# Antibody substitutions against a RelE/ParE family toxin

The target is a RelE/ParE family toxin from a type II toxin-antitoxin system in Actinomycetes, possibly just one domain of it. The site takes in the strand and acidic loops near its N terminus, the neighbouring helices, and a short segment from later in the chain.

Target sequence: MTDAWTWEYNPDAEHVIAGFPPTVILEVERLADQLAILGRDAVHAGRGPLHGGGLRTLDLYGGRGFLNFIVAEHLRLVLIVRVTWMD

The starting binder is an antibody Fv: VH: QVQLVQSGAEVKKPGASVKVSCKASGYDFLRYVMHWVRQAPGQGLEWMGRIKPYTGYTKYAPRLQDRVTMTRDTSTSTVYMELSSLRSEDTAVYYCARSENNINDLDYWGQGTTVTVSS VL: DVVMTQSPLSLPVTLGQPASISCKSSQSIVGFLGRNRLNWFQQRPGQSPRRLIYEASKRDSGVPDRFSGSGSGTDFTLKISRVEAEDVGVYYCMQHFHDIRTFGQGTRLEIK

The two are predicted to dock like this:
Amino acid sequence: MTDAWTWEYNPDAEHVIAGFPPTVILEVERLADQLAILGRDAVHAGRGPLHGGGLRTLDLYGGRGFLNFIVAEHLRLVLIVRVTWMD
Amino acid sequence: QVQLVQSGAEVKKPGASVKVSCKASGYDFLRYVMHWVRQAPGQGLEWMGRIKPYTGYTKYAPRLQDRVTMTRDTSTSTVYMELSSLRSEDTAVYYCARSENNINDLDYWGQGTTVTVSS
Amino acid sequence: DVVMTQSPLSLPVTLGQPASISCKSSQSIVGFLGRNRLNWFQQRPGQSPRRLIYEASKRDSGVPDRFSGSGSGTDFTLKISRVEAEDVGVYYCMQHFHDIRTFGQGTRLEIK
């Protein structure tokens, strides 16, 4: 059993990242890894409810896109739920 | 300590369905994804799909998605795989195996369940 | 889908000699931080598969150091430095880059 935090696509990668350029996908996965490193502190990362938690947002490439995530603290899991990319 | 214990062998006729269970113990059932992999006699391993116990969300191999259904019972830490419209080529050993998301994949395997489909 | 191709499919080896198994993916399976999403499994006769190597090169606990994995991107290799009788079985590579897992065809290792 590991105490480490992890991340995953929710419901799966096909629904979240299908059709995006490989460079966008790499950046999403880089940020997801960083959120997992933050662990519990990811509840305050990015934009979202003032007190933390809820649906949260990180910019991709300086605002050219967005990544939405949820922190499931009881599972030590970061859920990547949506990616938006503006060509 | 991690254990995946599967239901017993099944003999089925073509056109029937089979439902195999996999009971997990020794870890936090909701934190790990459960996969099903099958192996026909003398053949290689074929990934069938997986279920995420926390959400119940499934993903199936495209070849099987019309015939396979995976479910779970979080109160008993058990996953189920049901394969319908059985054919003789579905004769195989069916394994459950777990993964920790996309990092620590298929680290523990069940003992296997033999399903025989014969006329 | 990512197709995994193993060679050889049959590998007779003399006891004490090295063995080498190639696995090639139809597209890159390396992710962030250079992590290769590739595992190697051993299946001894009559047994469930057992994971030997993860992230292309990292041995699982209890796996003898005569087993080693290498490669990156699309080309991967499993090596056994000195084959022992207990190494008889079928070896599979598997990619797990995203949602779908795909296995190589398997390499049957036998003592000749």

All structures and outcomes here are computed predictions, not experimental measurements. Binder residues are marked HC (heavy chain) or LC (light chain), and unmarked residues belong to the target. Numbering runs sequentially along each chain rather than following an antibody scheme.

## LC F32G

Incorporating LC F32G is predicted to boost affinity. The phenylalanine in CDR-L1 lies against E29, R30 and D33, whereas glycine hydrogen-bonds to E29 through its backbone. Removing the ring probably lets the loop fit this charged helix better, although HC Y54 also shifts from H74 toward E8 and L77. This mutant becomes the current lead.

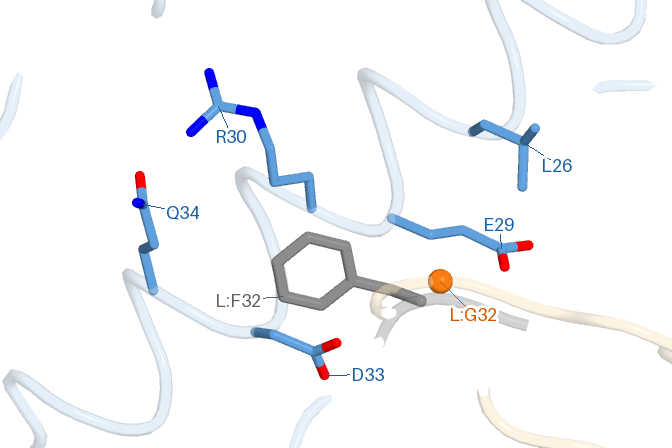
LC F32G near E29, R30 and D33, with the old side chain gray, the new residue orange and the target blue. The close-ups each come from a single predicted structure, whose polar contacts are dashed; the text counts only contacts that most of the models share.

## LC L33G

Compared with the current lead, LC L33G is predicted to bind better. Leucine rests on D33, which glycine only grazes. A greasy side chain is a poor partner for a carboxylate, so removing it may leave D33 better solvated. Both glycines carry forward.

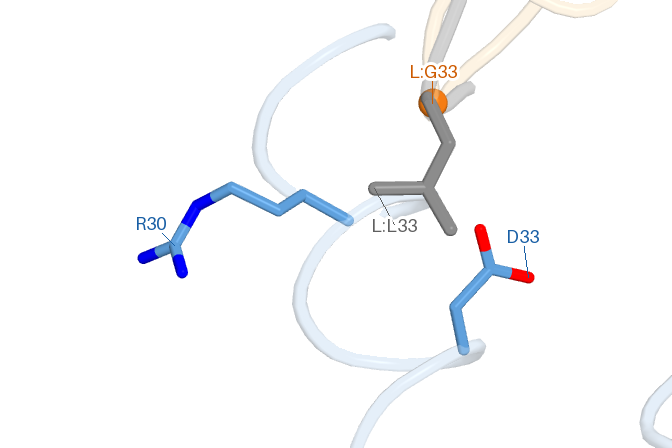
LC L33G beside R30 and D33.

## HC E100R

Predicted affinity for HC E100R goes up sharply. The CDR-H3 glutamate hardly reaches T2 and T6, while arginine lies along T6 and hydrogen-bonds to the backbone of A4, L75 and R76. Arginine can donate to backbone carbonyls, which glutamate cannot, and that likely drives the gain. HC R31 also trades its bonds to A4 and L75 for a D3 salt bridge and a bond to the H74 backbone. The substitution joins the lead.

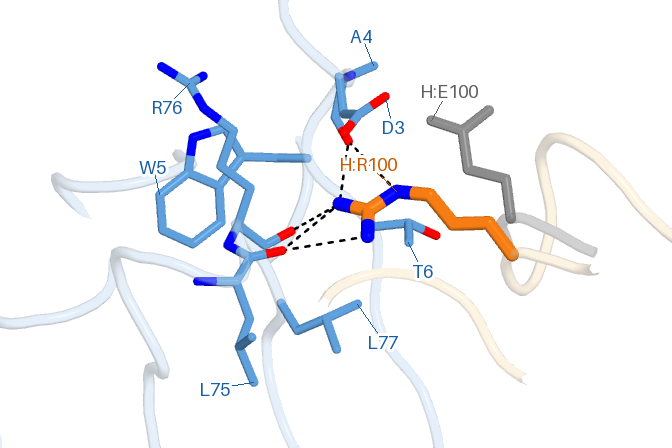
HC E100R among A4, T6, L75 and R76.

## HC Y57F

Incorporating HC Y57F is not expected to alter affinity. Either ring sits against P11 from CDR-H2, so the hydroxyl appears dispensable. The lead keeps tyrosine.

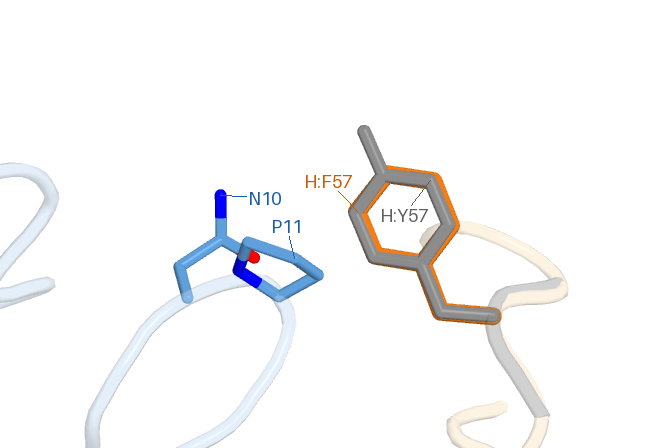
HC Y57F next to N10 and P11.

## HC D28N

Modelled binding of HC D28N is about equal to that of the current lead. Both side chains only brush D3 from CDR-H1, probably too loosely for the charge to matter. The substitution is not kept.

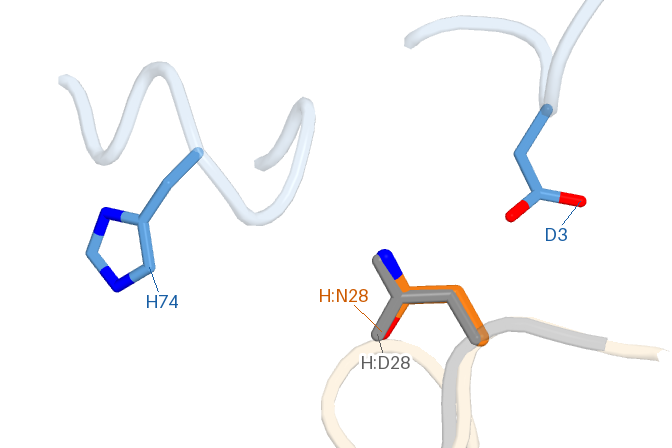
HC D28N with D3 and H74.

## LC D99W

Predicted affinity for LC D99W drops steeply. Although close to acidic D12 and E14, the CDR-L3 aspartate nestles against D12 and A13 and hydrogen-bonds to the backbone of A13 and E14. This resembles helix capping, where a small acceptor satisfies the exposed amides at the start of a helix. Tryptophan only skims E14, and the bond from HC R50 to the P11 backbone disappears too. Aspartate stays.

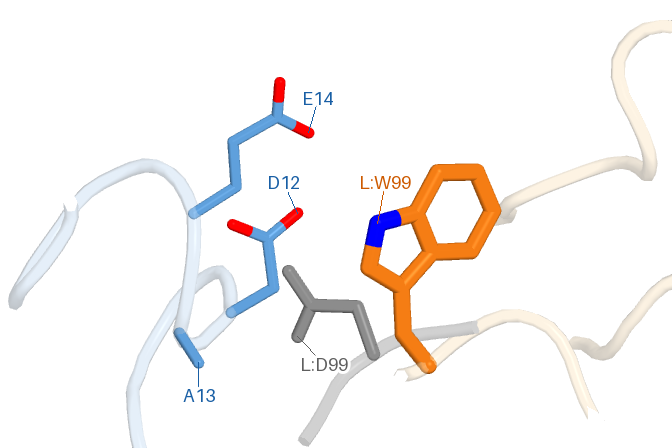
LC D99W facing D12, A13 and E14.

## LC G31S

Introducing LC G31S leaves predicted affinity about where it is. Glycine and serine both make only glancing contact with L26 and E29, so the hydroxyl seems to find no useful partner. The lead is unchanged.

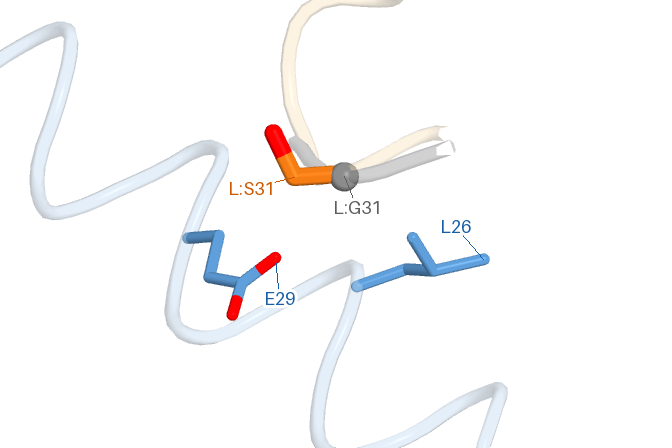
LC G31S near L26 and E29.

## HC V33Y

Against the current lead, HC V33Y is predicted to bind worse. Valine in CDR-H1 scarcely meets E8, while tyrosine presses against it. However, HC K52 loses its packing on E8, and HC R50 its bond to P11. The ring probably crowds neighbours that are already well placed, and the lead keeps valine.

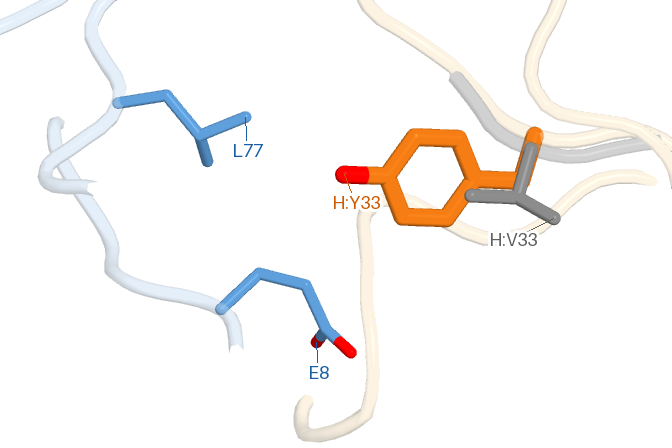
HC V33Y beside E8 and L77.

## HC N101R

Computed affinity for HC N101R goes down. The CDR-H3 asparagine rests on E8, bonds to the W7 backbone, and uses its own backbone to bond to T6. Arginine exchanges those hydrogen bonds for an E8 salt bridge and contact with T6 and L77, while HC R50 lets go of P11. The charge pairing apparently cannot pay for the disturbed fit, and the mutant is set aside.

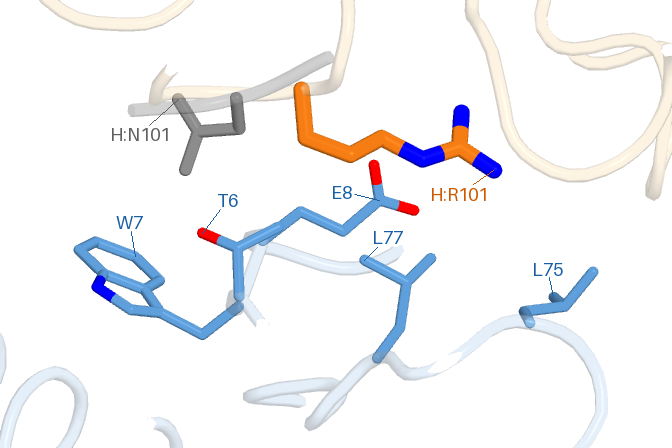
HC N101R with T6, W7, E8 and L77.

## HC N101L

Incorporating HC N101L is predicted to make little difference to affinity. Leucine preserves the backbone bond to T6 and the contact with E8, giving up the bond to W7. Taken with the arginine mutant, this suggests that size matters more than polarity here. The lead retains asparagine.

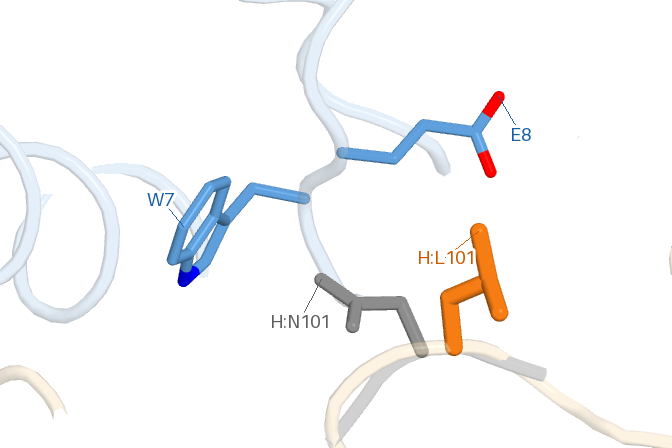
HC N101L alongside W7 and E8.

## LC D99Y

LC D99Y is modelled as binding far worse than the current lead. Tyrosine leans on E14 but does not bond to the backbone of A13 or E14. New hydrogen bonds from HC Y57 to D12 and H15 evidently fail to compensate, and the substitution is dropped.

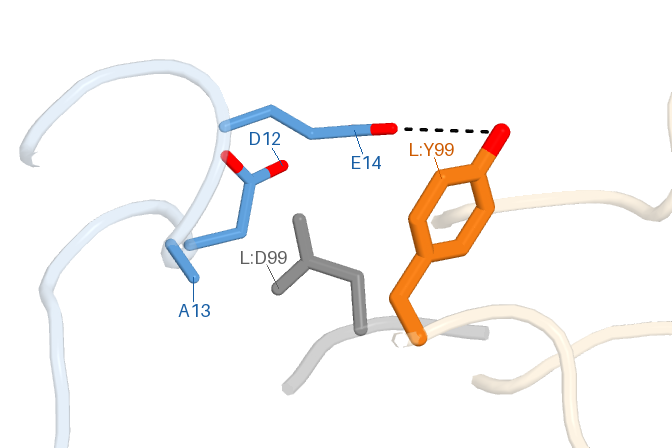
LC D99Y near D12, A13 and E14.

## HC N102Y

Predicted affinity for HC N102Y stays about the same. Asparagine hydrogen-bonds to T6, whereas tyrosine finds no lasting target contact. Neighbouring HC N101 settles against T6 but loses its backbone bond there and its contact with E8. The contacts do not explain why this costs so little. The lead stays as it is.

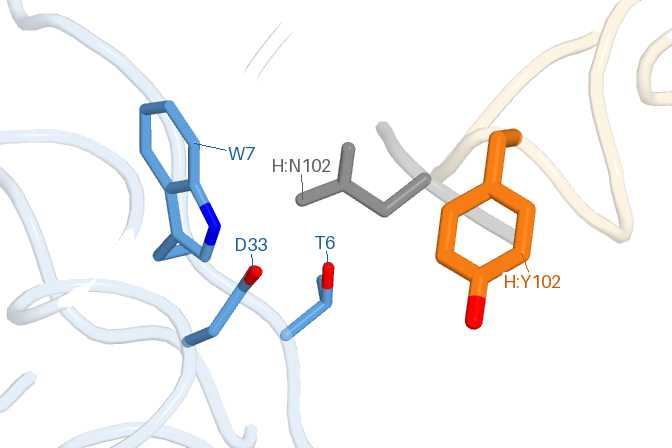
HC N102Y with T6, W7 and D33.

## HC R100L

Introducing HC R100L is expected to reduce affinity. Leucine still covers T6, but its side chain cannot bond to the backbone of A4, L75 or R76. HC R31 returns to A4 and L75 and gives up its D3 salt bridge. Packing alone seems insufficient, so arginine remains.

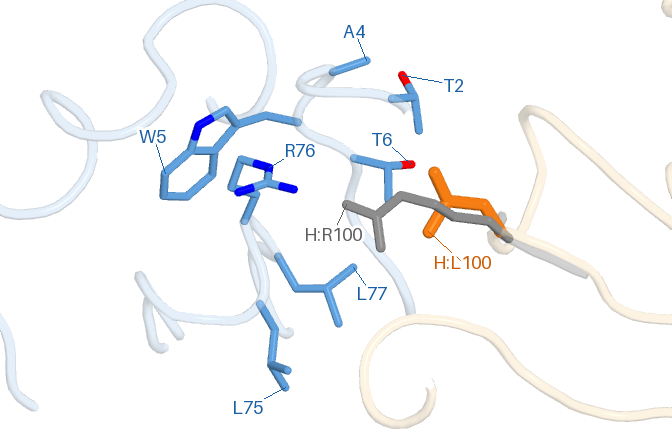
HC R100L among A4, T6, L75 and R76.

## HC R100Y

Computed binding of HC R100Y is much weaker than that of the current lead. Tyrosine contacts T2 and T6 and bonds to the A4 backbone, but misses L75 and R76. HC R31 again loses D3. A rigid ring may fit this space less easily than leucine does, and it is not kept.

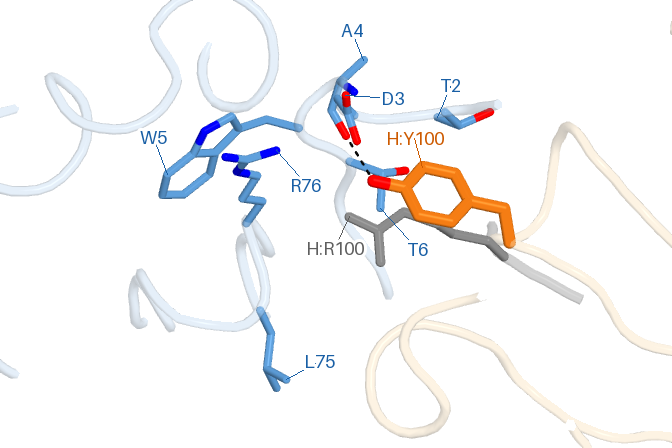
HC R100Y near T2, A4, T6, L75 and R76.

## HC R100S

Predicted affinity for HC R100S falls sharply. Serine makes none of arginine's bonds to the target backbone and hardly reaches T6. Losing the packing as well may be why it costs more than leucine. The lead keeps arginine.

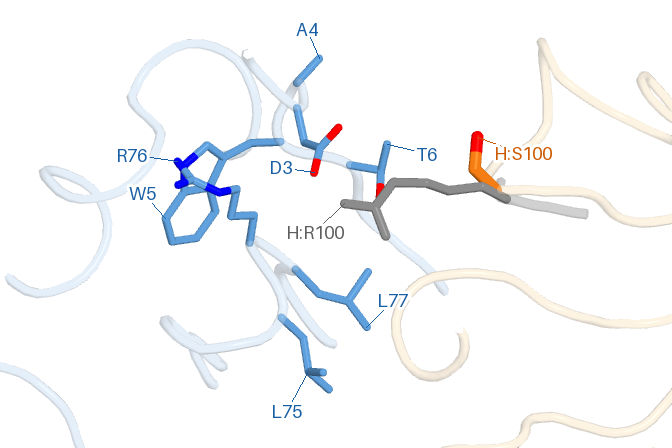
HC R100S with A4, T6, L75 and R76.

## LC D99H

Incorporating LC D99H is predicted to reduce affinity greatly. Histidine touches A13 and E14 without bonding to their backbone, and HC K59 loses its salt bridge to D12. As with tryptophan and tyrosine, the bond from HC R50 to P11 also goes. Aspartate stays, and its compact capping geometry is the likely advantage over all these rings.

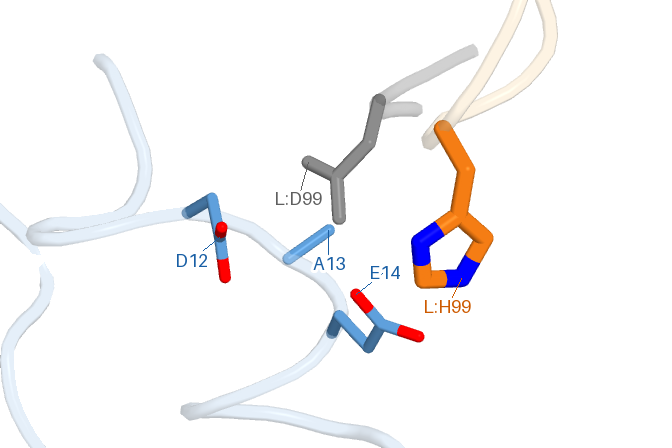
LC D99H beside D12, A13 and E14.

## HC Y54E

Relative to the current lead, HC Y54E is predicted to bind far worse. The CDR-H2 tyrosine lies across H74 and L75. The mutant cannot be placed reliably on the target, so its contacts are unknown. Lost aromatic packing and added negative charge near an acidic site are plausible causes only. Tyrosine is retained.

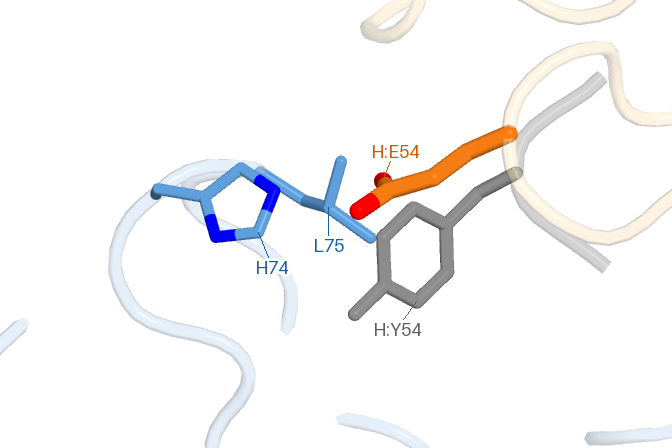
HC Y54E laid onto the earlier design's pose, beside H74 and L75.

## The best design

The best design combines LC F32G/L33G with HC E100R. Its interface is modelled with confidence, and it is predicted to bind far better than the start.

Final sequence: VH: QVQLVQSGAEVKKPGASVKVSCKASGYDFLRYVMHWVRQAPGQGLEWMGRIKPYTGYTKYAPRLQDRVTMTRDTSTSTVYMELSSLRSEDTAVYYCARSRNNINDLDYWGQGTTVTVSS VL: DVVMTQSPLSLPVTLGQPASISCKSSQSIVGGGGRNRLNWFQQRPGQSPRRLIYEASKRDSGVPDRFSGSGSGTDFTLKISRVEAEDVGVYYCMQHFHDIRTFGQGTRLEIK

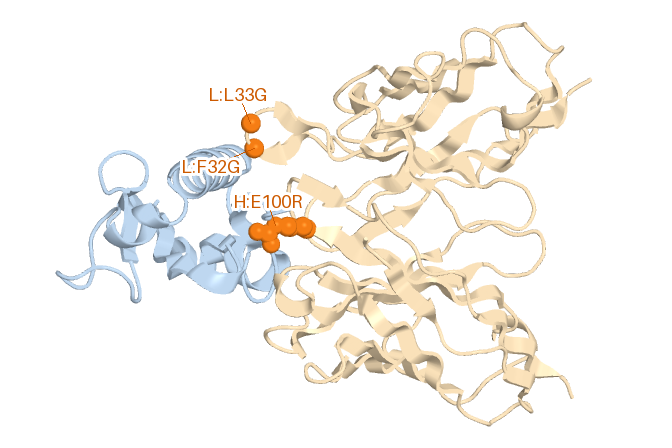
The whole final complex, with the target pale blue, the binder pale orange and the side chains that differ from the start as orange spheres.

## What this target wants from a binder

The predictions most clearly favor side chains that satisfy the target's exposed backbone. HC position 100 prefers arginine, a long donor that reaches A4, L75 and R76, over leucine, tyrosine, serine or glutamate. LC position 99 prefers aspartate, a small acceptor for A13 and E14, over aromatic rings, even with like charges close by.

They also favor tyrosine over glutamate at HC 54, against H74 and L75, and glycine over bulky hydrophobic residues at LC 32 and 33, opposite E29 and D33. Around these, HC R31, HC K52, HC K59 and LC R35 form modelled salt bridges with the target's acids, although no mutant tests them directly. HC 28, HC 57, HC 102 and LC 31 tolerate the substitutions tried, and HC 101 accepts a medium-sized residue, whether polar or not.

The models disfavor extra bulk near E8, at HC 33 or HC 101. There, even a new salt bridge can come with weaker predicted binding when the surrounding contacts are disturbed.